# Shaping a minibinder around a tyrosine on a DUF4296 protein

The landmark of this site is a helix-borne tyrosine that offers both a ring to pack against and a hydroxyl for hydrogen bonding. It belongs to a DUF4296 domain-containing protein from Sphingobacterium, the target of a 70-residue minibinder. The structures and binding outcomes here are all computed predictions, with no measured affinities behind them.

Target sequence: MTHSRLLFLTFLSIALLTACEVGKKVDRTNYDHLTIEELAKGDQLIDFSDSMLMGPIDINKLTNDDAKIAKAAVYRIYSNLELKDNQYLFRVKDAEKLHLSERVFDKYVKDIEEMNAHVRKEDEMEKLEPISSEYLNSLLK

Starting binder: MEYRLVKIFKAKDSKGKSKRVAIYKTDSGRYFYVIPLGGQNLLPLLPESVSDDEYDTLEEAIEAAKKELQ

Structure prediction before any mutation:
């Protein structure tokens, strides 16, 4: 019994090595030489890993490189918002114009539209705050 | 994972500073909390904390967030 399982695992490993094509990953080395400010204000396409897309991103649990990417994406999104009638509105609702992948853009569109719907639905004084230049500049550090 | 915002509330941290907390409900019916970064109180695109656990009730998520702020 144990010999058959051991032999199977050995063959599986050999087959994996000979037939395996390395899966493609998002290449993040293009960001390593840029400051957060250069990335945030540049035109490099920003994409996230699958894990960064699964839920809200906790900045304190990211590597420094992933935190830089997240801050830059959020900077581009926030710079593209205005506050009107207690709602965040996109100036340009277009992933390509922000140089964001569709899935990153869609993640933040969903979060923003859900927040807008929540404050509108709640009959209470939840005031959204304008996105200040002070806050935007804090993302660049 | 699909999740939706269900509650925003204020709580004080250990220094007495007011923080806003967002509670989300997952499609499995459990809850998690998010503490937005810095002074940005209602748009948690870049949280300073997201709970490690999911909670069975809204009240448990609220109490867990208050405990983390201490």
């Amino acid at each position: 019994m144990t010999h058959s399982r051991l032999l199977f695992l050995t063959f599986l490993s050999i087959a994996l090595l000979t037939a395996c094509e390395v899966g493609k990953k998002v290449d993040r080395t293009n960001y390593d030489h840029l400051t957060i400010e250069e990335l945030a204000k540049g035109d490099q396409l920003i994409d996230f890993s699958d894990s960064m897309l699964m839920g809200p991103i906790d900045i304190n649990k990211l590597t420094n490189d992933d935190a830089k990417i997240a801050k830059a994406a959020v900077y581009r999104i926030y710079s593209n918002l205005e506050l009107k009638d207690n709602q965040y509105l996109f100036r340009v609702k277009d992933a390509e114009k922000l140089h964001l992948s569709e899935r990153v853009f869609d993640k933040y569109v969903k979060d923003i539209e859900e927040m807008n719907a929540h404050v509108r639905k709640e009959d209470e004084m939840e005031k959204l705050e304008p996105i200040s230049s002070e806050y935007l500049n804090s993302l660049l550090k | 994972m699909e999740y939706r915002l269900v509650k925003i509330f204020k709580a004080k941290d250990s220094k007495g500073k007011s923080k806003r907390v967002a509670i989300y409900k997952t499609d499995s019916g459990r809850y998690f909390y998010v503490i937005p970064l810095g002074g940005q109180n209602l748009l948690p695109l870049l949280p300073e904390s997201v709970s490690d656990d999911e909670y069975d009730t809204l009240e448990e998520a609220i109490e867990a967030a208050k405990k983390e702020l201490q």

Each candidate is built on the template, meaning the best design so far, and its mutations carry forward only if it becomes the new template. Mutated residues are always the binder's, and the partners they touch are the target's.

## The loop at Tyr78 and the first strand

The first candidate combines Tyr3 to Lys, Leu43 to Phe, Leu45 to His and Asp52 to Glu. Tyr3 rests on target Gly55 and Pro56, both loop leucines pack around Tyr78, and Asp52 pairs with Lys61. For predicted binding, the set is inconsequential. Phe43 finds no steady partner, but His45 hydrogen bonds to Tyr78 and Asp111, which may compensate, and Glu52 keeps the salt bridge.

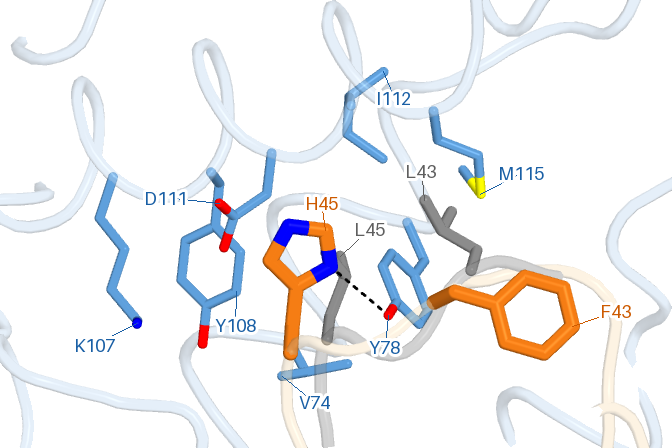
Leu45 to His and Leu43 to Phe, with old side chains gray, new ones orange, and target residues including Tyr78 and Asp111 blue. The close-ups each come from a single predicted structure, whose polar contacts are dashed; some don't hold up in repeat predictions, and the text doesn't count them.

Next come Met1 to Leu and Tyr3 to Pro. Met1 grazes target Met54, while Tyr3 adds a backbone hydrogen bond with Lys110 to its packing. Relative to the template, this is modelled as an equivalent binder. Pro3 leaves the interface, perhaps offset by binder Glu2 pairing with Lys110 and binder Tyr24 reaching Pro56.

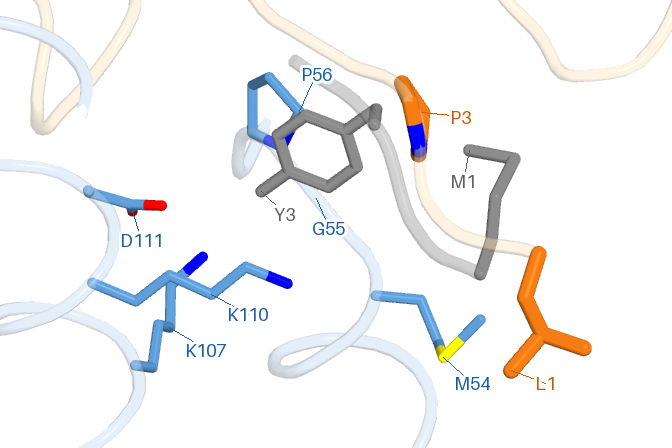
Tyr3 to Pro and Met1 to Leu beside target Met54, Pro56 and Lys110.

Tyr3 to Glu and Asp52 to Glu revisit the contacts with target Pro56 and Lys61. Engineered into the template, they loosen predicted binding. Glu3 trades its packing for a salt bridge to target Arg5, Glu52 hardly reaches Lys61, and binder Leu5 loses its backbone bond to Glu114. Since Lys and Pro are tolerated at position 3, losing the ring is unlikely to be the whole explanation.

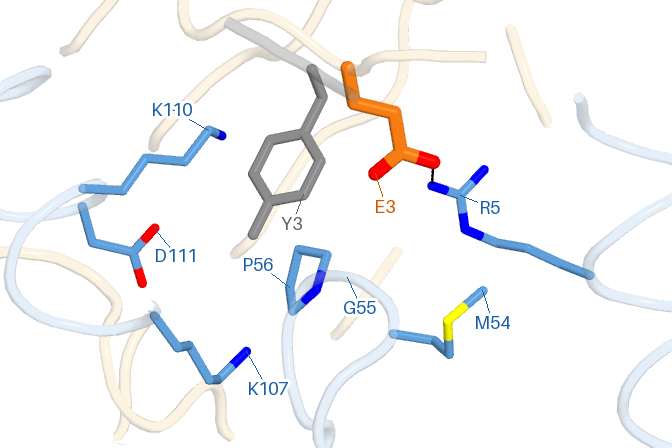
Tyr3 to Glu with target Arg5, Pro56 and Lys110.

Further along the strand, Lys7 to Arg and Ile8 to Met replace a marginal contact with target His118 and a side chain lying on Met115, His118 and Glu126. The computed effect is negligible. Met8 still covers Met115 and His118, so another nonpolar side chain seems to serve.

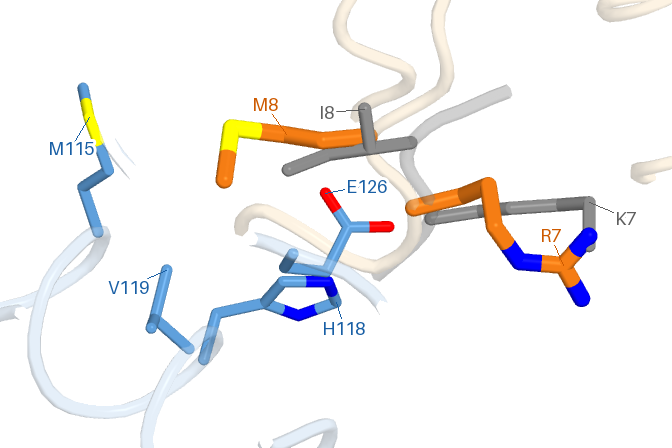
Ile8 to Met and Lys7 to Arg near target Met115, His118 and Glu126.

Leu45 to Gln comes with Asp52 to Glu, at the Lys61 salt bridge. Leu45 nestles among target Val74, Ile77, Tyr78, Tyr108, Asp111 and Ile112. The candidate is predicted to bind about as well as the template. Gln45 packs less widely but hydrogen bonds to Tyr78, suggesting, as His45 does, that a polar contact can stand in for hydrophobic bulk here.

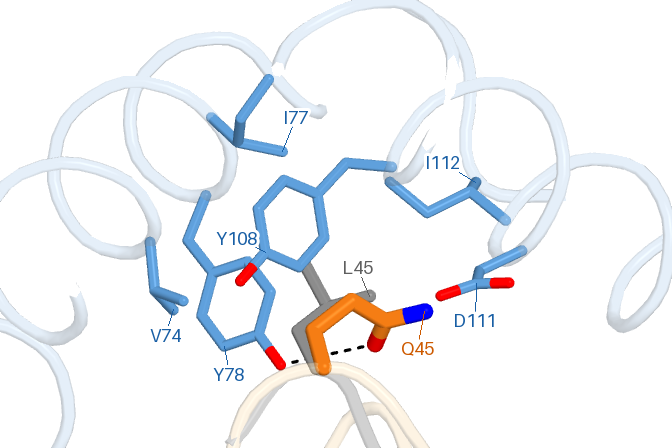
Leu45 to Gln among target Val74, Tyr78, Tyr108 and Asp111.

Leu5 to Tyr and Gln40 to Val alter the residue spanning target Glu114, Met115 and His118, and the one leaning on Tyr135. Together they weaken modelled binding. Tyr5 keeps the same neighbors but loses the backbone bond to Glu114, and Val40 lets go of Tyr135. Either loss could be responsible.

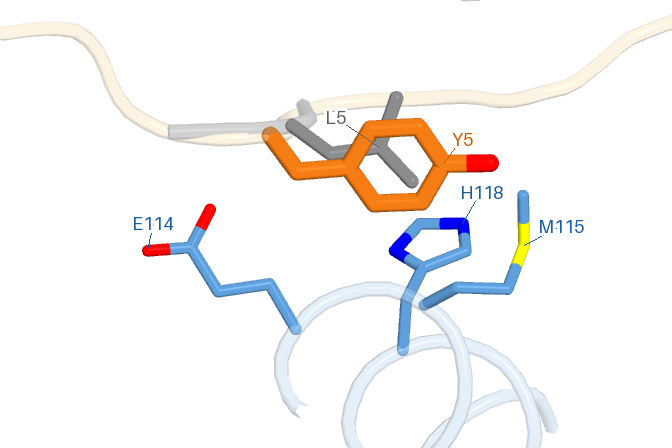
Leu5 to Tyr against target Glu114, Met115 and His118.

Leu43 to Pro and Leu45 to Gly replace both leucines at target Tyr78, the first of which also touches Tyr88 and Met115. For predicted binding, the pair is highly beneficial, and it becomes the template. Pro43 retains the leucine's contacts and adds Ile112, while Gly45 swaps packing for a backbone hydrogen bond to Tyr78. Binder Asn41 also gains a main-chain bond with Glu129. Proline restricts the backbone and glycine permits unusual turns, so the loop probably fits better, though neither mutation can be credited alone.

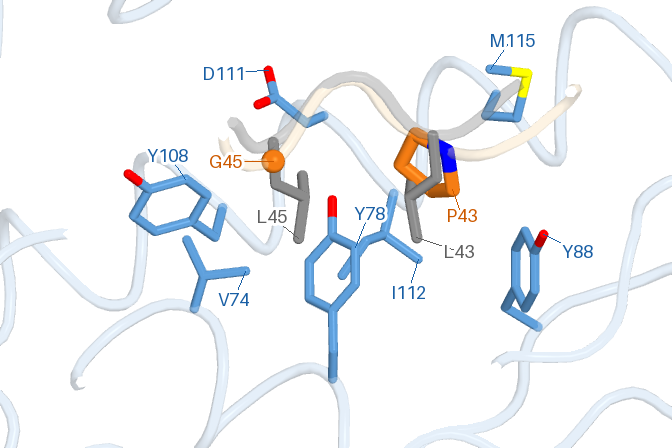
Leu43 to Pro and Leu45 to Gly around target Tyr78, Tyr88 and Ile112.

## The rim and the flanks of the loop

Arg4 to Phe and Asp52 to Glu change a residue that skims target Glu114 and the partner of Lys61. They make a much poorer binder in the prediction. Phe4 remains peripheral, the salt bridge fades, and the loop loses some packing on Tyr135 and Glu129. Glu52 also appears in neutral candidates, and these contacts do not explain so large a drop.

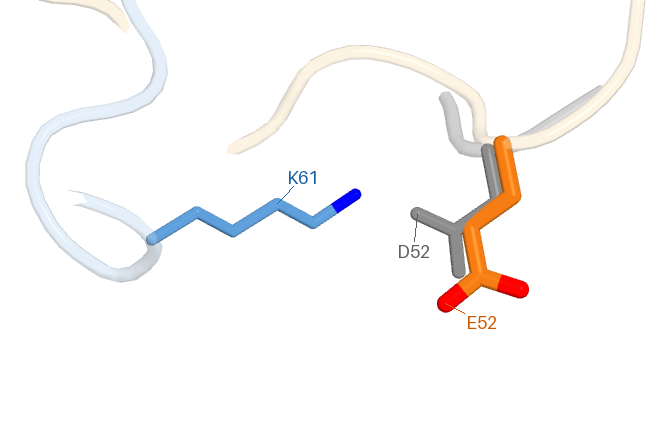
Asp52 to Glu beside target Lys61.

Another candidate carries Leu42 to Met, Pro43 to Ala, Leu46 to Tyr and Pro47 to Leu. Leu42 touches target Glu129 and Tyr135, Pro43 holds Tyr78, Leu46 fills the patch around Ile59, Ala70 and Val74, and Pro47 bonds to the Ile59 backbone. Computed binding loosens sharply. Met42 and Ala43 make only glancing contact, Tyr46 moves to Lys107 and Tyr108, and Leu47 takes over the vacated patch. The loop appears to have slipped out of register.

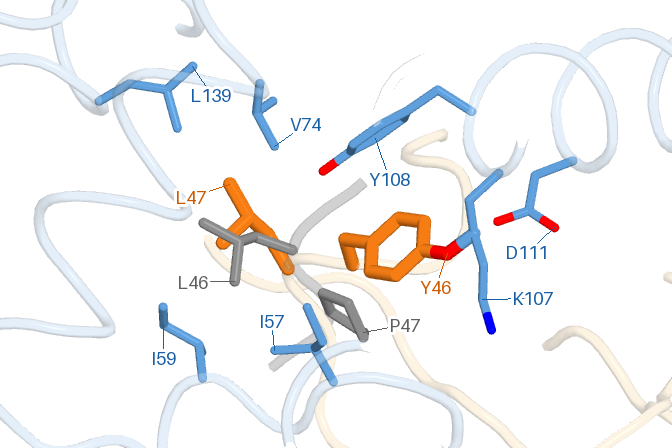
Leu46 to Tyr and Pro47 to Leu with target Ile59, Val74, Lys107 and Tyr108.

Ile8 to His, Leu37 to Val, Gln40 to Trp and Ser49 to Arg are more scattered. Ile8 meets target Met115 and His118, Leu37 meets Tyr135, Gln40 meets Glu129, and Ser49 brushes Asp58. The set is predicted to be very harmful. His8 keeps its partners, Val37 disengages, and Trp40 shifts to Glu134 and Tyr135. Arg49 pairs with Asp58 but sits near Lys61, so repulsion may contribute, as may the loss of binder Asn41's main-chain bond.

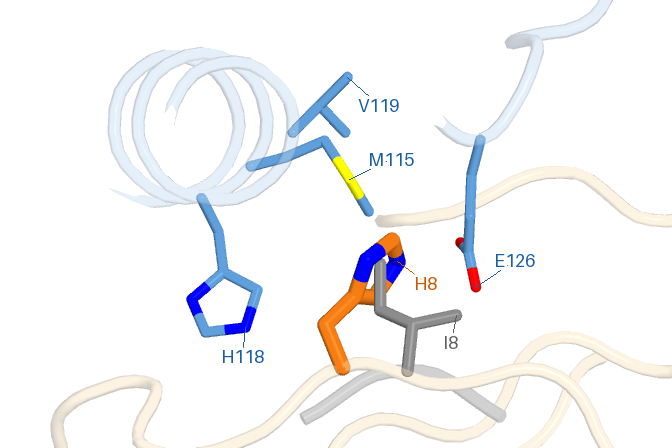
Ile8 to His near target Met115, His118 and Glu126.

Leu5 to Ala and Asp52 to Glu affect the packing on the target's Glu114 to His118 stretch and the Lys61 salt bridge. The result is expected to bind far less well than the template. Ala5 scarcely reaches Glu114, Glu52 has no steady partner, and binder Tyr3 loses its hold too. Alanine may be too short to seat this strand.

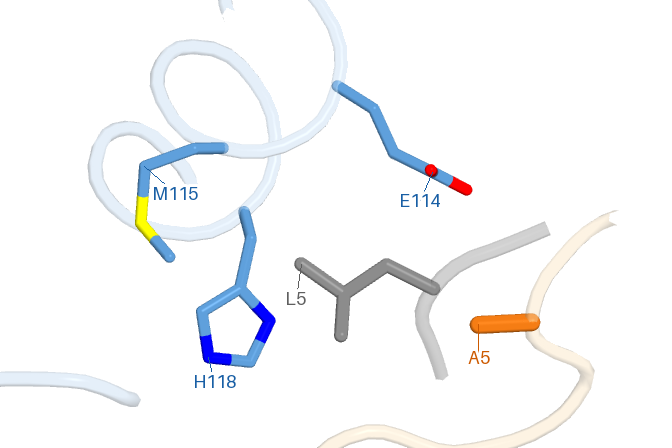
Leu5 to Ala facing target Glu114, Met115 and His118.

Val34 to Ala and Leu37 to Asn replace side chains resting on target Pro56 and Tyr135. In the model, they loosen binding. Ala34 no longer reaches Pro56 and Asn37 only grazes Tyr135, consistent with a cost for giving up nonpolar contact with these rings.

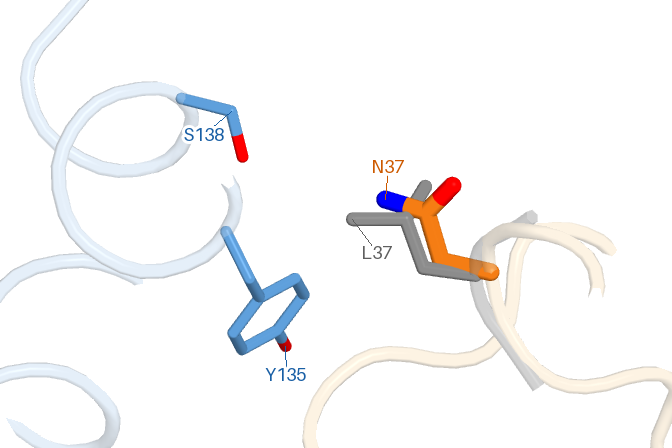
Leu37 to Asn near target Tyr135 and Ser138.

Arg4 to Lys, Val34 to Ile, Pro44 to Met and Glu48 to Arg come next. Arg4 is at the edge of target Glu114, Val34 lies on Pro56, Pro44 lies on Asp111, and the Glu48 backbone bonds to Asn60. The combination harms predicted binding. Lys4 and Met44 keep similar contacts, but Ile34 eases off Pro56 and Arg48 bonds to the Ile57 backbone instead. Binder Asn41 loses its bonds to Lys127 and Glu129, which hints at a disturbed loop.

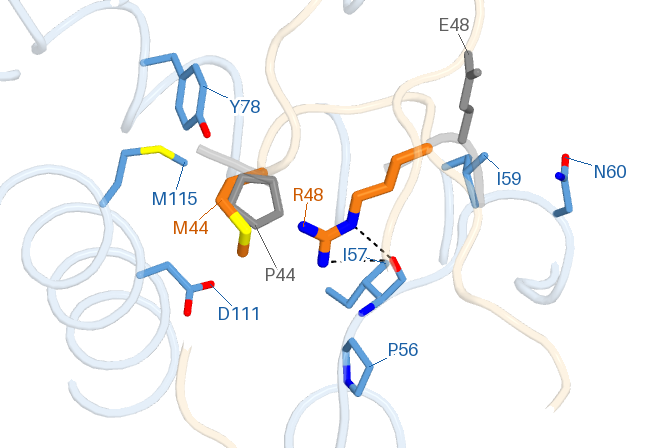
Pro44 to Met and Glu48 to Arg with target Ile57, Asn60 and Asp111.

## From the Pro56 segment across to Tyr135

Gln40 to Glu and Pro47 to Tyr change a contact with target Glu129 and a residue that packs against Ile57 while bonding to the Ile59 backbone. This is a better predicted binder and becomes the template. Glu40 has no steady contact, whereas Tyr47 covers Pro56 and Ile57 and makes main-chain bonds with both Ile57 and Ile59. Unlike proline, tyrosine has a backbone NH to donate, a plausible source of the gain. That alone is no guarantee, as the candidate with Leu47 shows.

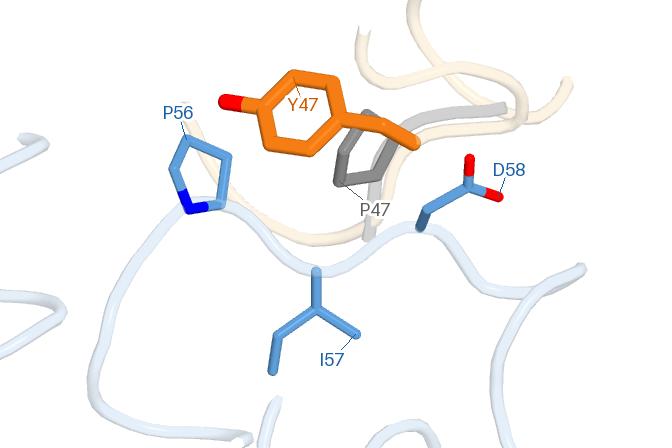
Pro47 to Tyr alongside target Pro56, Ile57 and Asp58.

Tyr3 to Met and Leu5 to Lys alter the first strand's contacts with target Gly55 and Pro56 and with the Met115 helix. They greatly loosen computed binding. Met3 touches only lightly, and Lys5 pairs with Glu114 while abandoning Met115 and His118. A salt bridge seems a poor substitute for the leucine's packing and backbone bond.

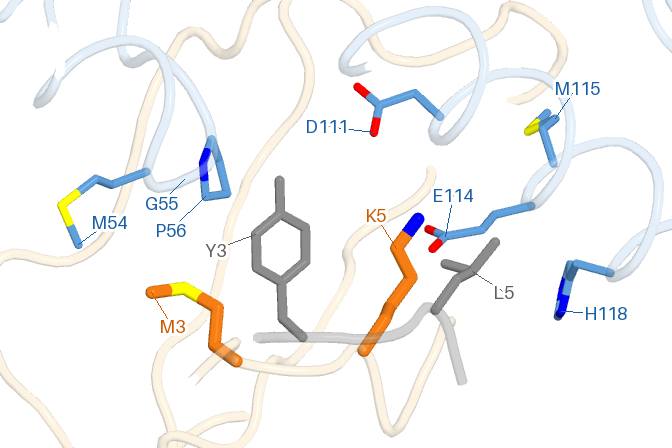
Tyr3 to Met and Leu5 to Lys with target Pro56, Glu114, Met115 and His118.

Gly45 to Leu and Leu46 to Glu replace a glycine now only brushing target Tyr78 and its neighbors, and a leucine on Ile57, Ala70, Lys71 and Val74. The predicted harm is large. Leu45 recovers most of its original contacts, but binder Pro44 comes off Asp111 and Ile112. Glu46 puts a charge in a mostly nonpolar patch, albeit beside Lys71. Crowding in the loop and the cost of stripping water from that charge are both possible causes.

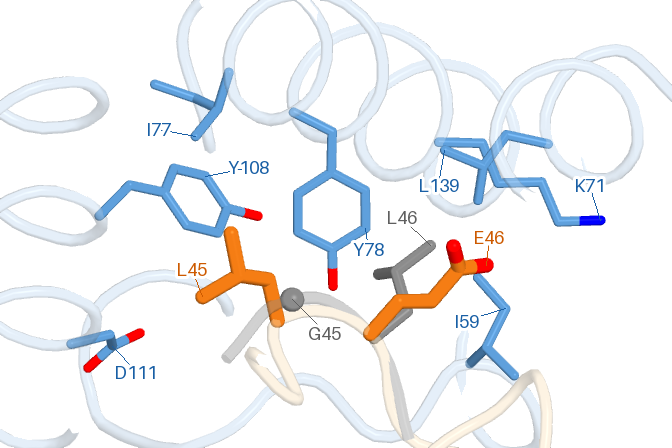
Leu46 to Glu and Gly45 to Leu among target Ile59, Lys71, Tyr78 and Tyr108.

Arg4 to Lys, Ala22 to Glu, Gly38 to Asn and Leu42 to Thr arrive together. Leu42 packs against target Tyr135, Gly38 and Arg4 skim Tyr135 and Glu114 respectively, and Ala22 has no steady partner. The candidate is modelled as a better binder and becomes the template. Thr42 touches both Tyr78 and Tyr135, and Lys4 settles on Glu114 despite nearby Lys121, while Glu22 and Asn38 make little or no contact. Bridging the tyrosines may help, but no candidate isolates it.

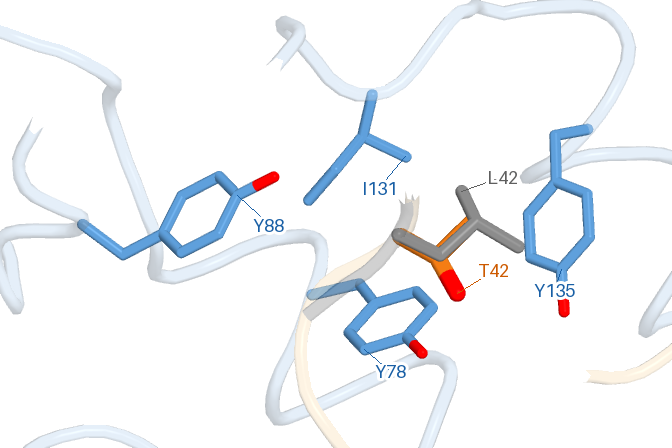
Leu42 to Thr with target Tyr78, Tyr88, Ile131 and Tyr135.

Phe32 to Ile and Glu40 to Met change residues that lie on target Pro56 and Tyr135 in this template. They weaken predicted binding. Both new side chains keep those partners, so the direct contacts offer no explanation, although binder Lys4 loses its packing on Glu114 and binder Leu5 its backbone bond to His118.

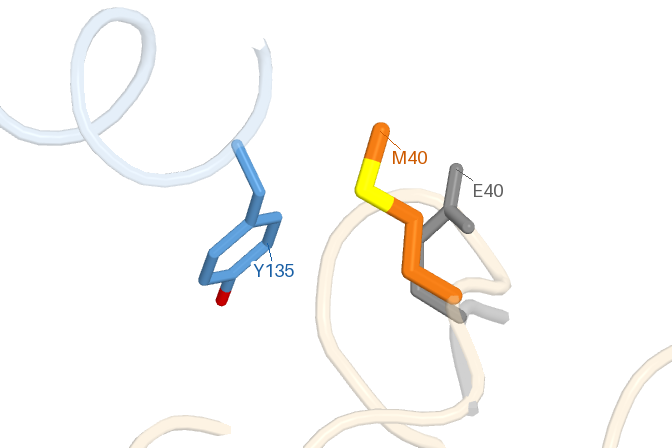
Glu40 to Met beside target Tyr135.

Leu5 to Thr, Thr42 to Phe, Pro43 to Tyr and Pro44 to Phe span strand and loop. Leu5 covers target Met115 and His118, Thr42 and Pro43 sit against Tyr78, and Pro44 rests on Asp111, Ile112 and Met115. For computed binding, the set is severely harmful. Thr5 keeps only His118, Phe42 nearly detaches, Tyr43 moves to Met115, and Phe44 occupies Pro43's former place. The aromatics probably force a different loop shape.

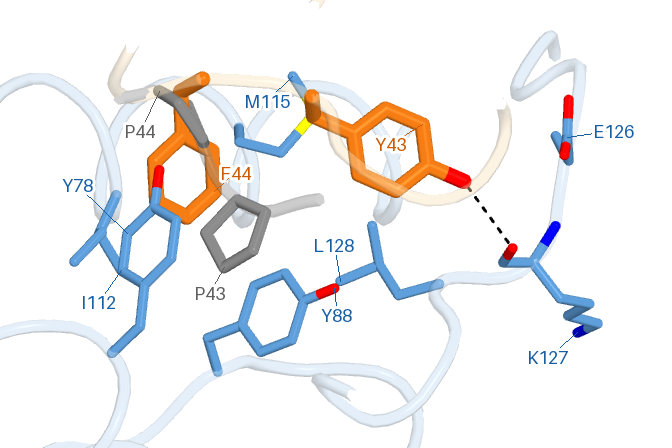
Pro43 to Tyr and Pro44 to Phe near target Tyr78, Tyr88 and Met115, with the old binder laid onto the new pose.

## What this target wants

The best design overall carries Arg4 to Lys, Ala22 to Glu, Gly38 to Asn, Gln40 to Glu, Leu42 to Thr, Leu43 to Pro, Leu45 to Gly and Pro47 to Tyr. It is predicted to bind far better than the starting binder, and its interface is modelled with confidence.

Final binder: MEYKLVKIFKAKDSKGKSKRVEIYKTDSGRYFYVIPLNGENTPPGLYESVSDDEYDTLEEAIEAAKKELQ

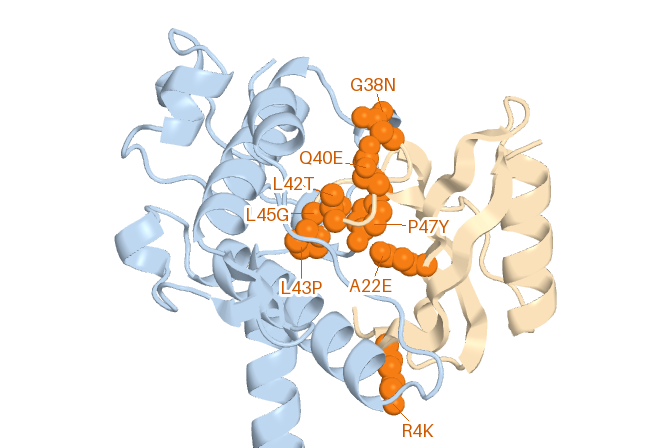
The whole final complex, with the target pale blue, the binder pale orange, and side chains that differ from the start as orange spheres.

The predictions favor a compact loop at target Tyr78, where shape seems to matter more than bulk. Binder Thr42 spans Tyr78 and Tyr135, Pro43 packs against Tyr78 and Tyr88, Pro44 lies on Ile112 and Met115, and Gly45 completes the turn. Beyond it, they favor an aliphatic Leu46 in the patch around target Ile59 and Val74, followed by Tyr47, which covers Pro56 and pairs with the target backbone.

On the binder's strands, the models prefer leucine at position 5 against target Met115 and His118, a nonpolar residue at position 8, and Phe32 and Val34 over target Pro56. Position 3 is more forgiving, and Asp52 holds target Lys61 more consistently than Glu does.

The changes to avoid, all judged from combined mutations, are replacing Leu5, filling positions 42 to 44 with aromatics, putting a charge or a large ring at position 46, and giving up nonpolar packing for a salt bridge at the rim.